User: The target is a DUF3224 domain-containing protein from Pseudomonadota.

Target sequence: MSDKKPLVATGEFLVTLSAPEAVLHEGAPTSGRHTLSKTYQGGLQGRASGEMLSAGQPQNGQASYVAIESFTGSLGGQTGGFSLAHFGEMDNGSEILKVNIVPGSGDGELTGIRGHLQIRRDAGKHFYTLTYWII

Starting minibinder: DKNKNSLKVTLYIAEDGKKRLRVEMRIGGKDHIFDVDFDEDKFSYEAVSVNEENKDRELIVFFDKKKGILYLAFDPGFLIEVDFEKVPRKKIKR

Predicted complex (target, then binder):
């Protein structure tokens, strides 16, 4: 179990966001709440659902979001699920995106999964690279 | 000037009554220009990029007609609220 040998899965996903829900924060920056739904293809095959919160003024180049999504399906022929946690930020032309597997969230054949996901956009499509291992 | 962030939303109305919403944003020195065939009776609209610089980003437009609010969800979902009543209307001659 101490021998961590990262594996890589690649593919695409489609994402749908709900219409934003009101967020009742007196004195807070503008914020939005969406549910999200994803379909993963490629090394991940399955669906994810989750929630997204955003804040800021992206028209001014300044905003952040967080999200939790839960995947169910298969990964490299192994069936199960896990959750991903997102932190994204834009600040005057700089963008940061971290997407990590929530530790302990794996179930089924994916119990013990750890890792992170990179997202790349190209021609209106979302591509991912999942780097993962099972402990 | 080219470092200034901006947002411009315009409703174009053709002589036949067809409507197109154009969303123009400059963020971090990059231009993002989207068109939406806009009939005002839908809840959501997926925008079509009209310039090469933003082909890798998407925009989803939500319209709350009762409140008169456009919500622009800029990929991955950063939210901008726009008062639809204040969006300029321009007529297009054909």
């Amino acid at each position: 179990m101490s021998d961590k040998k990262p594996l890589v899965a690649t593919g695409e996903f489609l994402v749908t966001l709900s219409a934003p829900e009101a967020v009742l924060h007196e004195g807070a920056p503008t914020s939005g709440r969406h549910t999200l739904s994803k379909t993963y293809q490629g090394g991940l095959q399955g669906r994810a659902s989750g929630e997204m919160l955003s804040a800021g003024q992206p028209q001014n180049g300044q905003a952040s979001y967080v999200a939790i999504e839960s995947f169910t399906g298969s990964l490299g022929g192994q069936t199960g699920g896990f959750s991903l946690a997102h932190f994204g930020e834009m600040d005057n032309g700089s963008e940061i995106l971290k997407v990590n597997i929530v530790p302990g969230s794996g179930d089924g054949e994916l119990t013990g999964i750890r890792g992170h996901l990179q997202i790349r956009r190209d021609a209106g499509k979302h591509f991912y690279t999942l780097t993962y291992w099972i402990i | 000037d080219k470092n200034k962030n901006s947002l411009k939303v315009t409703l174009y109305i053709a002589e036949d009554g067809k409507k197109r919403l154009r969303v123009e944003m400059r963020i971090g020195g990059k231009d993002h220009i989207f068109d939406v065939d806009f009939d005002e009776d839908k809840f959501s609209y997926e925008a079509v990029s009209v310039n090469e610089e933003n082909k890798d980003r998407e925009l989803i437009v939500f319209f709350d007609k009762k409140k008169g609010i456009l919500y622009l969800a800029f990929d991955p979902g950063f939210l901008i609220e726009v008062d639809f009543e204040k969006v300029p209307r321009k007529k297009i001659k054909r």

Model: All structures and binding outcomes here are predictions from modeled complexes, not measurements.

User: Would the binder's F78->I mutant bind better or worse than the starting design?

Model: Far worse, by prediction. In strand 7, F78 rests against the target's P58, A63, S64, Y65 and M90, while the mutant cannot be placed reliably. Isoleucine is also hydrophobic, so the ring's shape and reach probably matter. F78 stays.

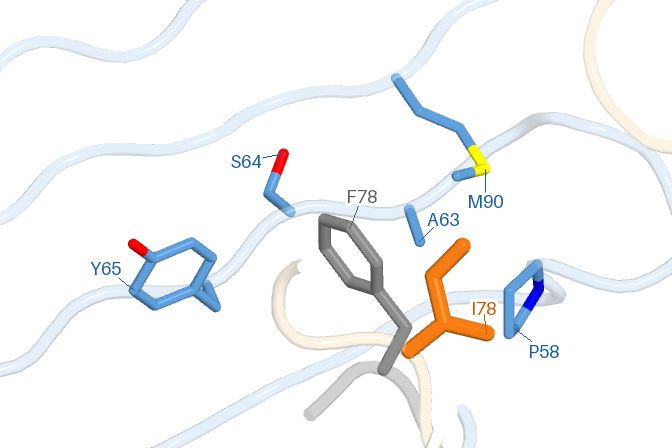
F78->I overlaid on the parent's pose near target P58, Y65 and M90, with the old side chain gray, the new one orange and target residues blue. Here and below, any dashes link polar atoms that lie close in one sampled model; some don't hold up in repeat predictions, and the text doesn't count them.

User: Say what the loop mutation P76->G does to the interaction.

Model: It is predicted to tighten it. Proline leans on target Y65, whereas glycine only grazes L17, H34 and M52. Binder E58 gains a hydrogen bond to target H126, and binder K55 shifts its backbone bond from target G124 to A123. A more flexible loop may let its neighbors settle. This becomes the parent.

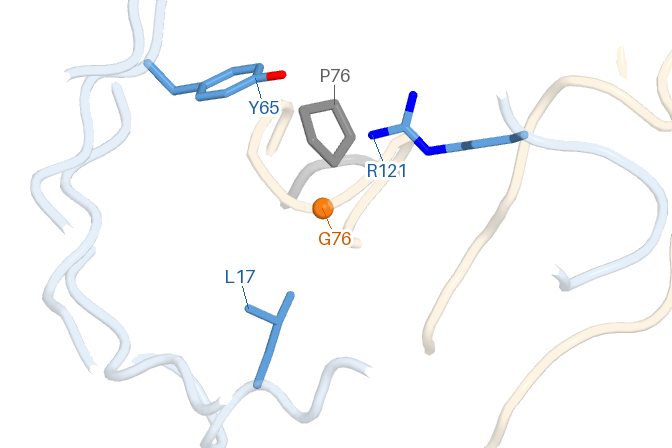
P76->G with target L17, Y65 and R121.

User: Do K55->R, A73->L and D75->N together raise, lower or preserve binding?

Model: They raise predicted binding. In strand 6, leucine reaches target H34, which alanine does not. In the following loop, N75 replaces a like-charge encounter with target E95 with a hydrogen bond. R55, in another loop, keeps lysine's salt bridge to target D122 and backbone bond to A123. Added packing and less repulsion could both help, and all three carry forward.

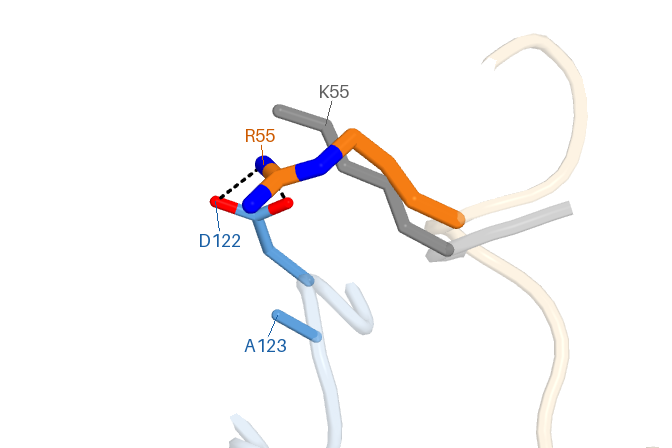
K55->R with target D122 and A123.

User: Tell me whether K19->E leaves binding better or worse.

Model: Neither; modeled binding looks about equal. This strand 2 position has no steady target contact with either charge, which likely explains the indifference. The parent keeps K19.

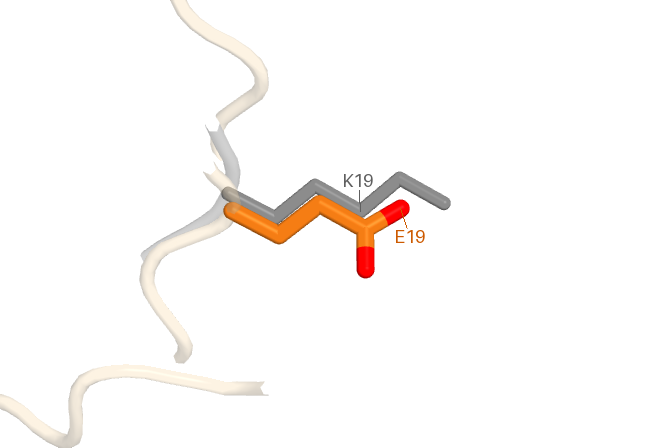
K19->E, with no target residue close enough to draw.

User: Would a mutant with L7->M, L73->P and L79->F bind better or worse?

Model: Far worse, the prediction says. The parent's leucines, in strands 1, 6 and 7, meet target Q59, H34 and P20 respectively, but the mutant finds no dependable placement. Proline could disrupt its strand, though the three effects cannot be separated. The leucines remain.

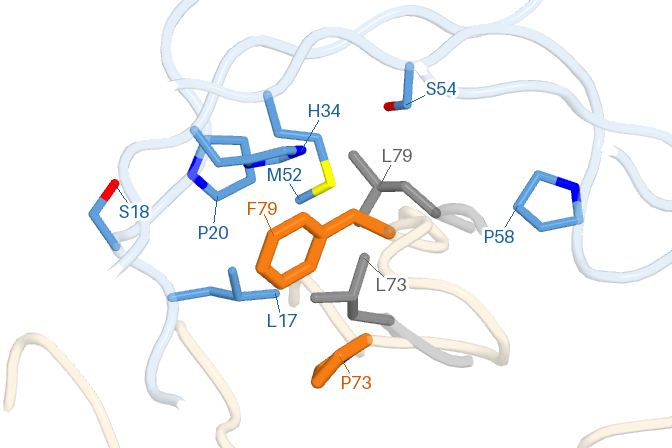
L79->F and L73->P near target P20, H34 and M52.

User: What does E81->A do to the interaction?

Model: Nothing notable; the modeled interaction holds. Strand 7 loses its touch on target T30, and binder G77 loses a backbone hydrogen bond to target S54, while binder L73 gains target M52. These changes may be minor or may offset each other. E81 is kept.

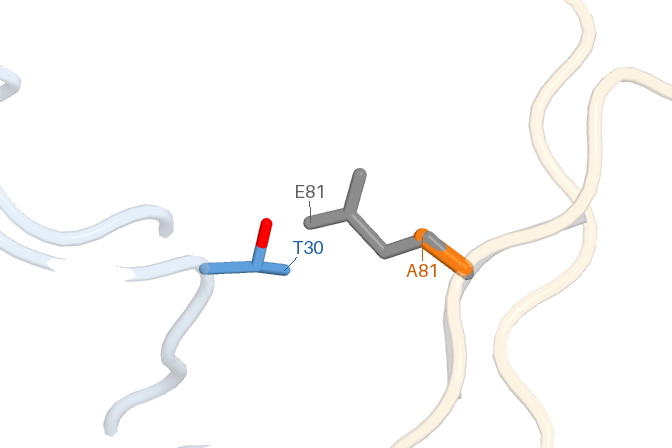
E81->A with target T30.

User: Does F78->K raise, lower or preserve binding?

Model: It lowers predicted binding sharply. By now the ring also reaches target G88, E89 and E95, and with lysine the binding arrangement becomes uncertain. A flexible, charged chain is probably a poor substitute for a broad nonpolar face. The parent stands.

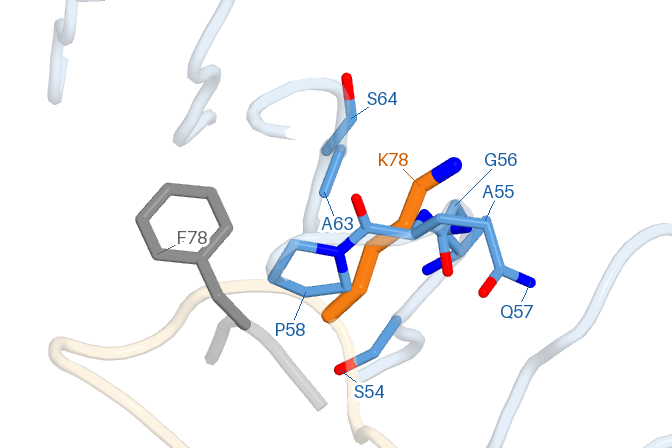
F78->K overlaid on the parent's pose near target P58, A63 and S64.

User: Do F62->W, F78->A and L79->R leave binding better or worse?

Model: Much worse in the model. In strand 5, W62 keeps the target's L17 to P20 stretch, adding H34 and a hydrogen bond to L17's backbone. R79 keeps target P20 and bonds to S31's backbone. But A78 retains only target P58, and binder L73, N75 and G77 lose contacts. Removing the ring is a plausible cause, given the single mutants at 78. None is adopted.

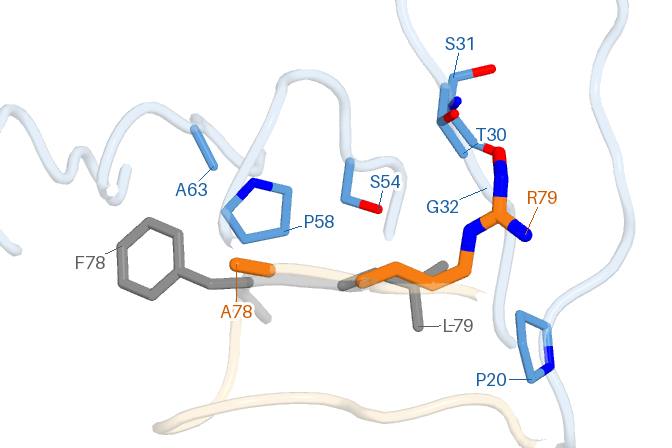
F78->A and L79->R with target P20, S31 and P58.

User: Would E58->I, L73->K and F74->D together bind better or worse than the parent?

Model: Far worse, as computed. The parent's loop residue E58 forms a salt bridge with target R121 and a hydrogen bond with H126, while L73 and F74 in strand 6 cover target H34 and M90. The mutant has no trustworthy docked structure. Losing the ion pair or charging those nonpolar positions could each hurt. The parent is unchanged.

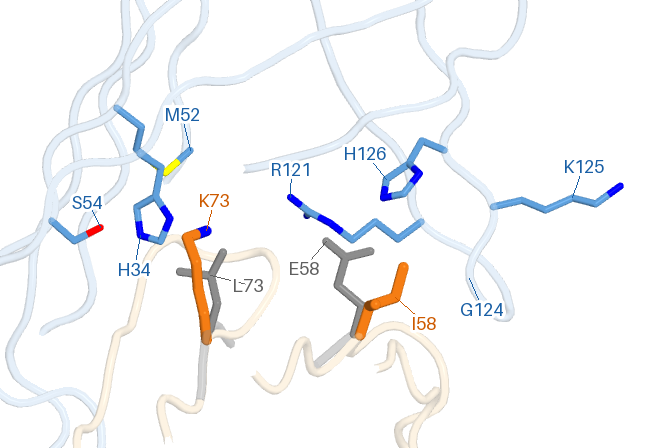
L73->K and E58->I overlaid on the parent's pose near target H34, R121 and H126.

User: Say what D37->E, F43->E and N54->S do to the interaction.

Model: They tighten the predicted interaction. Position 37 in strand 3 and loop positions 43 and 54 make no steady target contact before or after. Elsewhere, binder N75 gains a hydrogen bond to target R121, and binder E58 packs less against that arginine. The contacts do not clearly explain the gain. This mutant is the new parent.

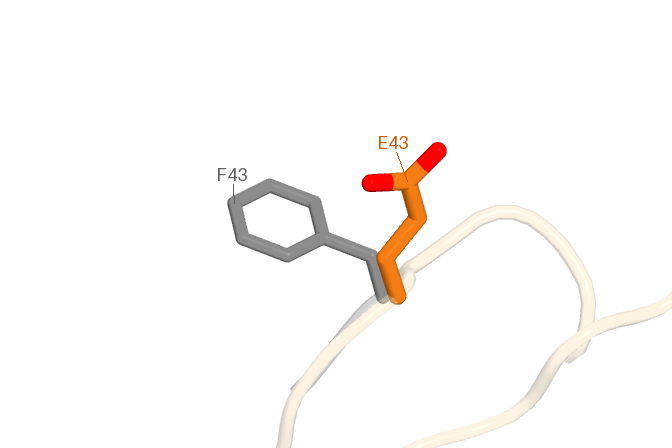
F43->E, with no target residue within drawing range.

User: Indicate whether N5->H raises, lowers or preserves binding.

Model: It is expected to preserve it. In this loop near the N-terminus, histidine keeps asparagine's hydrogen bond to the backbone of target N60, touches G61 and bonds to N92. The extra contacts bring no clear benefit, so N5 stays.

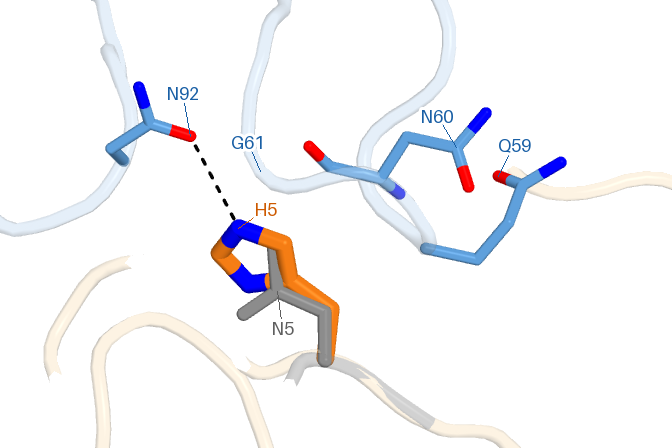
N5->H with target N60, G61 and N92.

User: Do N75->D, F78->W and L79->F leave binding better or worse?

Model: Far worse, by prediction. W78 keeps most of phenylalanine's neighbors, and F79 spreads from target P20 to A22 and T30 through G32. However, D75 puts a negative charge beside target E95 where asparagine offers a hydrogen bond, and binder E58 loses its salt bridge to target R121. Poorer electrostatics or crowding may outweigh the wider contact. All three are dropped.

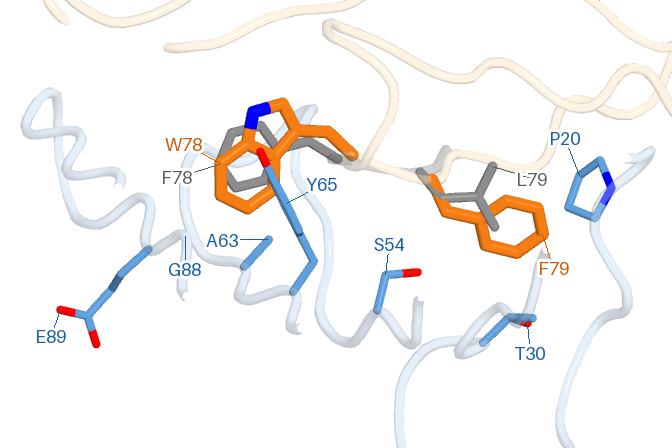
F78->W and L79->F with target P20, T30 and Y65.

User: Would a mutant with R55->K, L73->A and G76->Y bind better or worse?

Model: Worse, according to the model. Y76 reaches target V15, L17, M52, R121 and H126, making far more contact than glycine. Yet binder N75 loses both hydrogen bonds, A73 loses target H34, and K55 lacks the salt bridge to target D122. Tyrosine may displace the loop, but the two reversions could also be responsible. The parent stays.

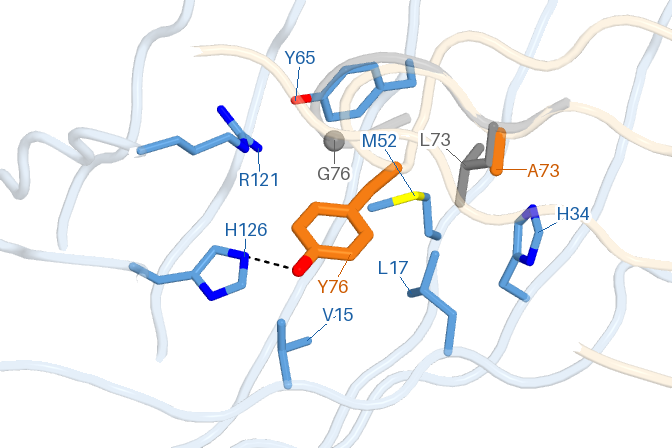
G76->Y and L73->A with target L17, H34 and H126.

User: What does N75->R do to the interaction?

Model: It greatly loosens the modeled interaction. Arginine forms a salt bridge with target E95 but gives up asparagine's hydrogen bonds to E95 and R121, and binder F78 loses E95. A small neutral amide probably suits a spot between opposite charges because it can bond to both. N75 is retained.

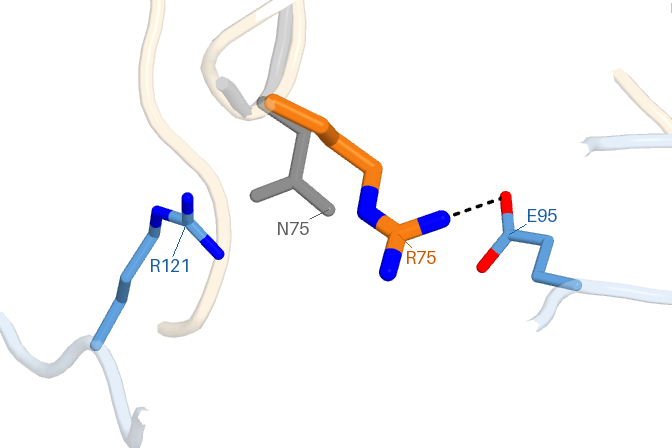
N75->R with target E95 and R121.

User: Do F62->L, F78->W and L79->H raise, lower or preserve binding?

Model: They lower predicted binding substantially. L62 keeps target S18 and A19 but loses L17 and P20. W78 adds a hydrogen bond to target A63's backbone and H79 one to target S54, while binder L7 and E81 lose their contacts. New polar bonds apparently fail to offset the altered packing, though no single mutation can be blamed. None carries forward.

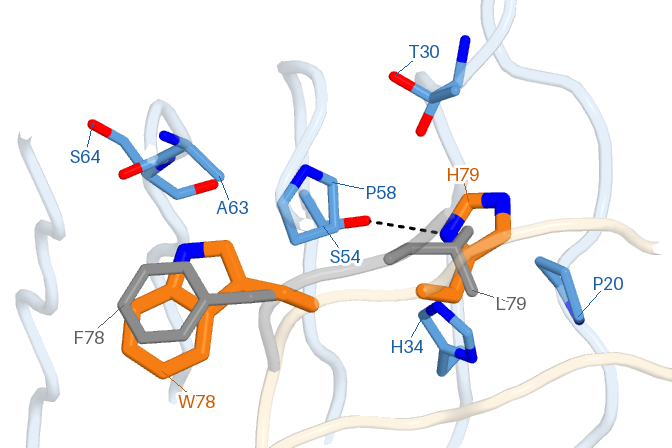
F78->W and L79->H with target P20, S54 and A63.

User: Tell me whether L73->F leaves binding better or worse.

Model: Worse, as predicted. The ring keeps target H34 and adds L17, but binder F62 loses target L17 and S18, and binder E81 loses T30. The bulkier residue seems to compete with F62 for space. L73 stays.

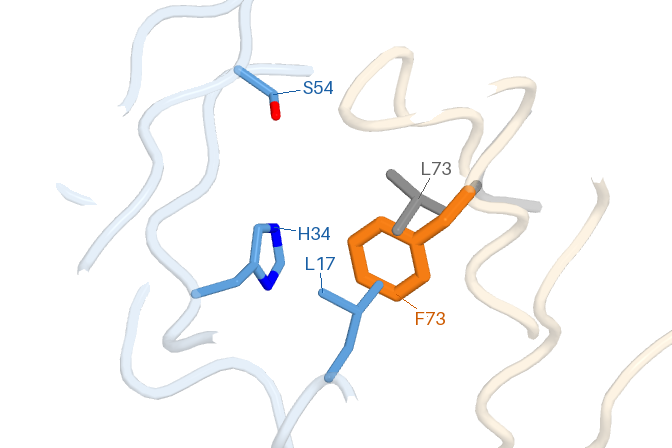
L73->F with target L17, H34 and S54.

User: Which design is best overall, and what does this target want?

Model: The best carries D37->E, F43->E, N54->S, K55->R, A73->L, D75->N and P76->G. It is predicted to bind far better than the start, with a confidently modeled interface.

Final sequence: DKNKNSLKVTLYIAEDGKKRLRVEMRIGGKDHIFDVEFDEDKESYEAVSVNEESRDRELIVFFDKKKGILYLLFNGGFLIEVDFEKVPRKKIKR

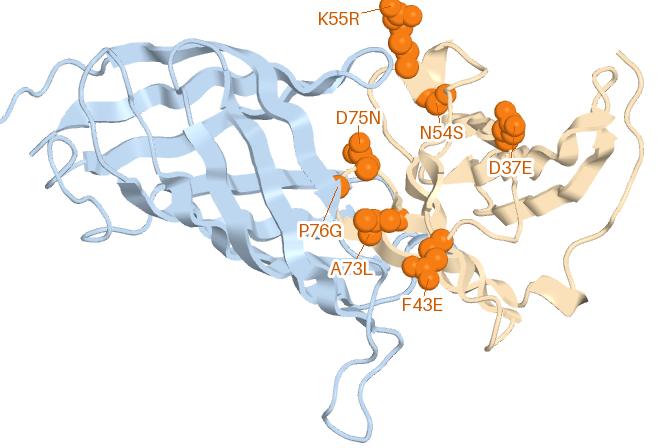
The final complex, with the target pale blue, the binder pale orange and side chains that differ from the start as orange spheres.

The predictions favor phenylalanine at binder position 78, against target P58, A63 to Y65 and M90. Every mutant replacing it fares far worse, although only isoleucine and lysine appear alone. Around it, the best model uses nonpolar side chains: F62 along target L17 to P20, L73 on H34, F74 on M90, L79 on P20 and I80 on P58 and Q59. At 73, leucine is preferred to the larger phenylalanine.

On the polar side, the predictions favor flexible glycine at binder position 76 and neutral N75 between target E95 and R121. Binder R55, R57 and E58 supply complementary charges for target D122, E95 and R121 respectively. The models argue against losing the ring at 78, placing a charge at 75, or adding bulk that gains contacts at the expense of neighboring ones.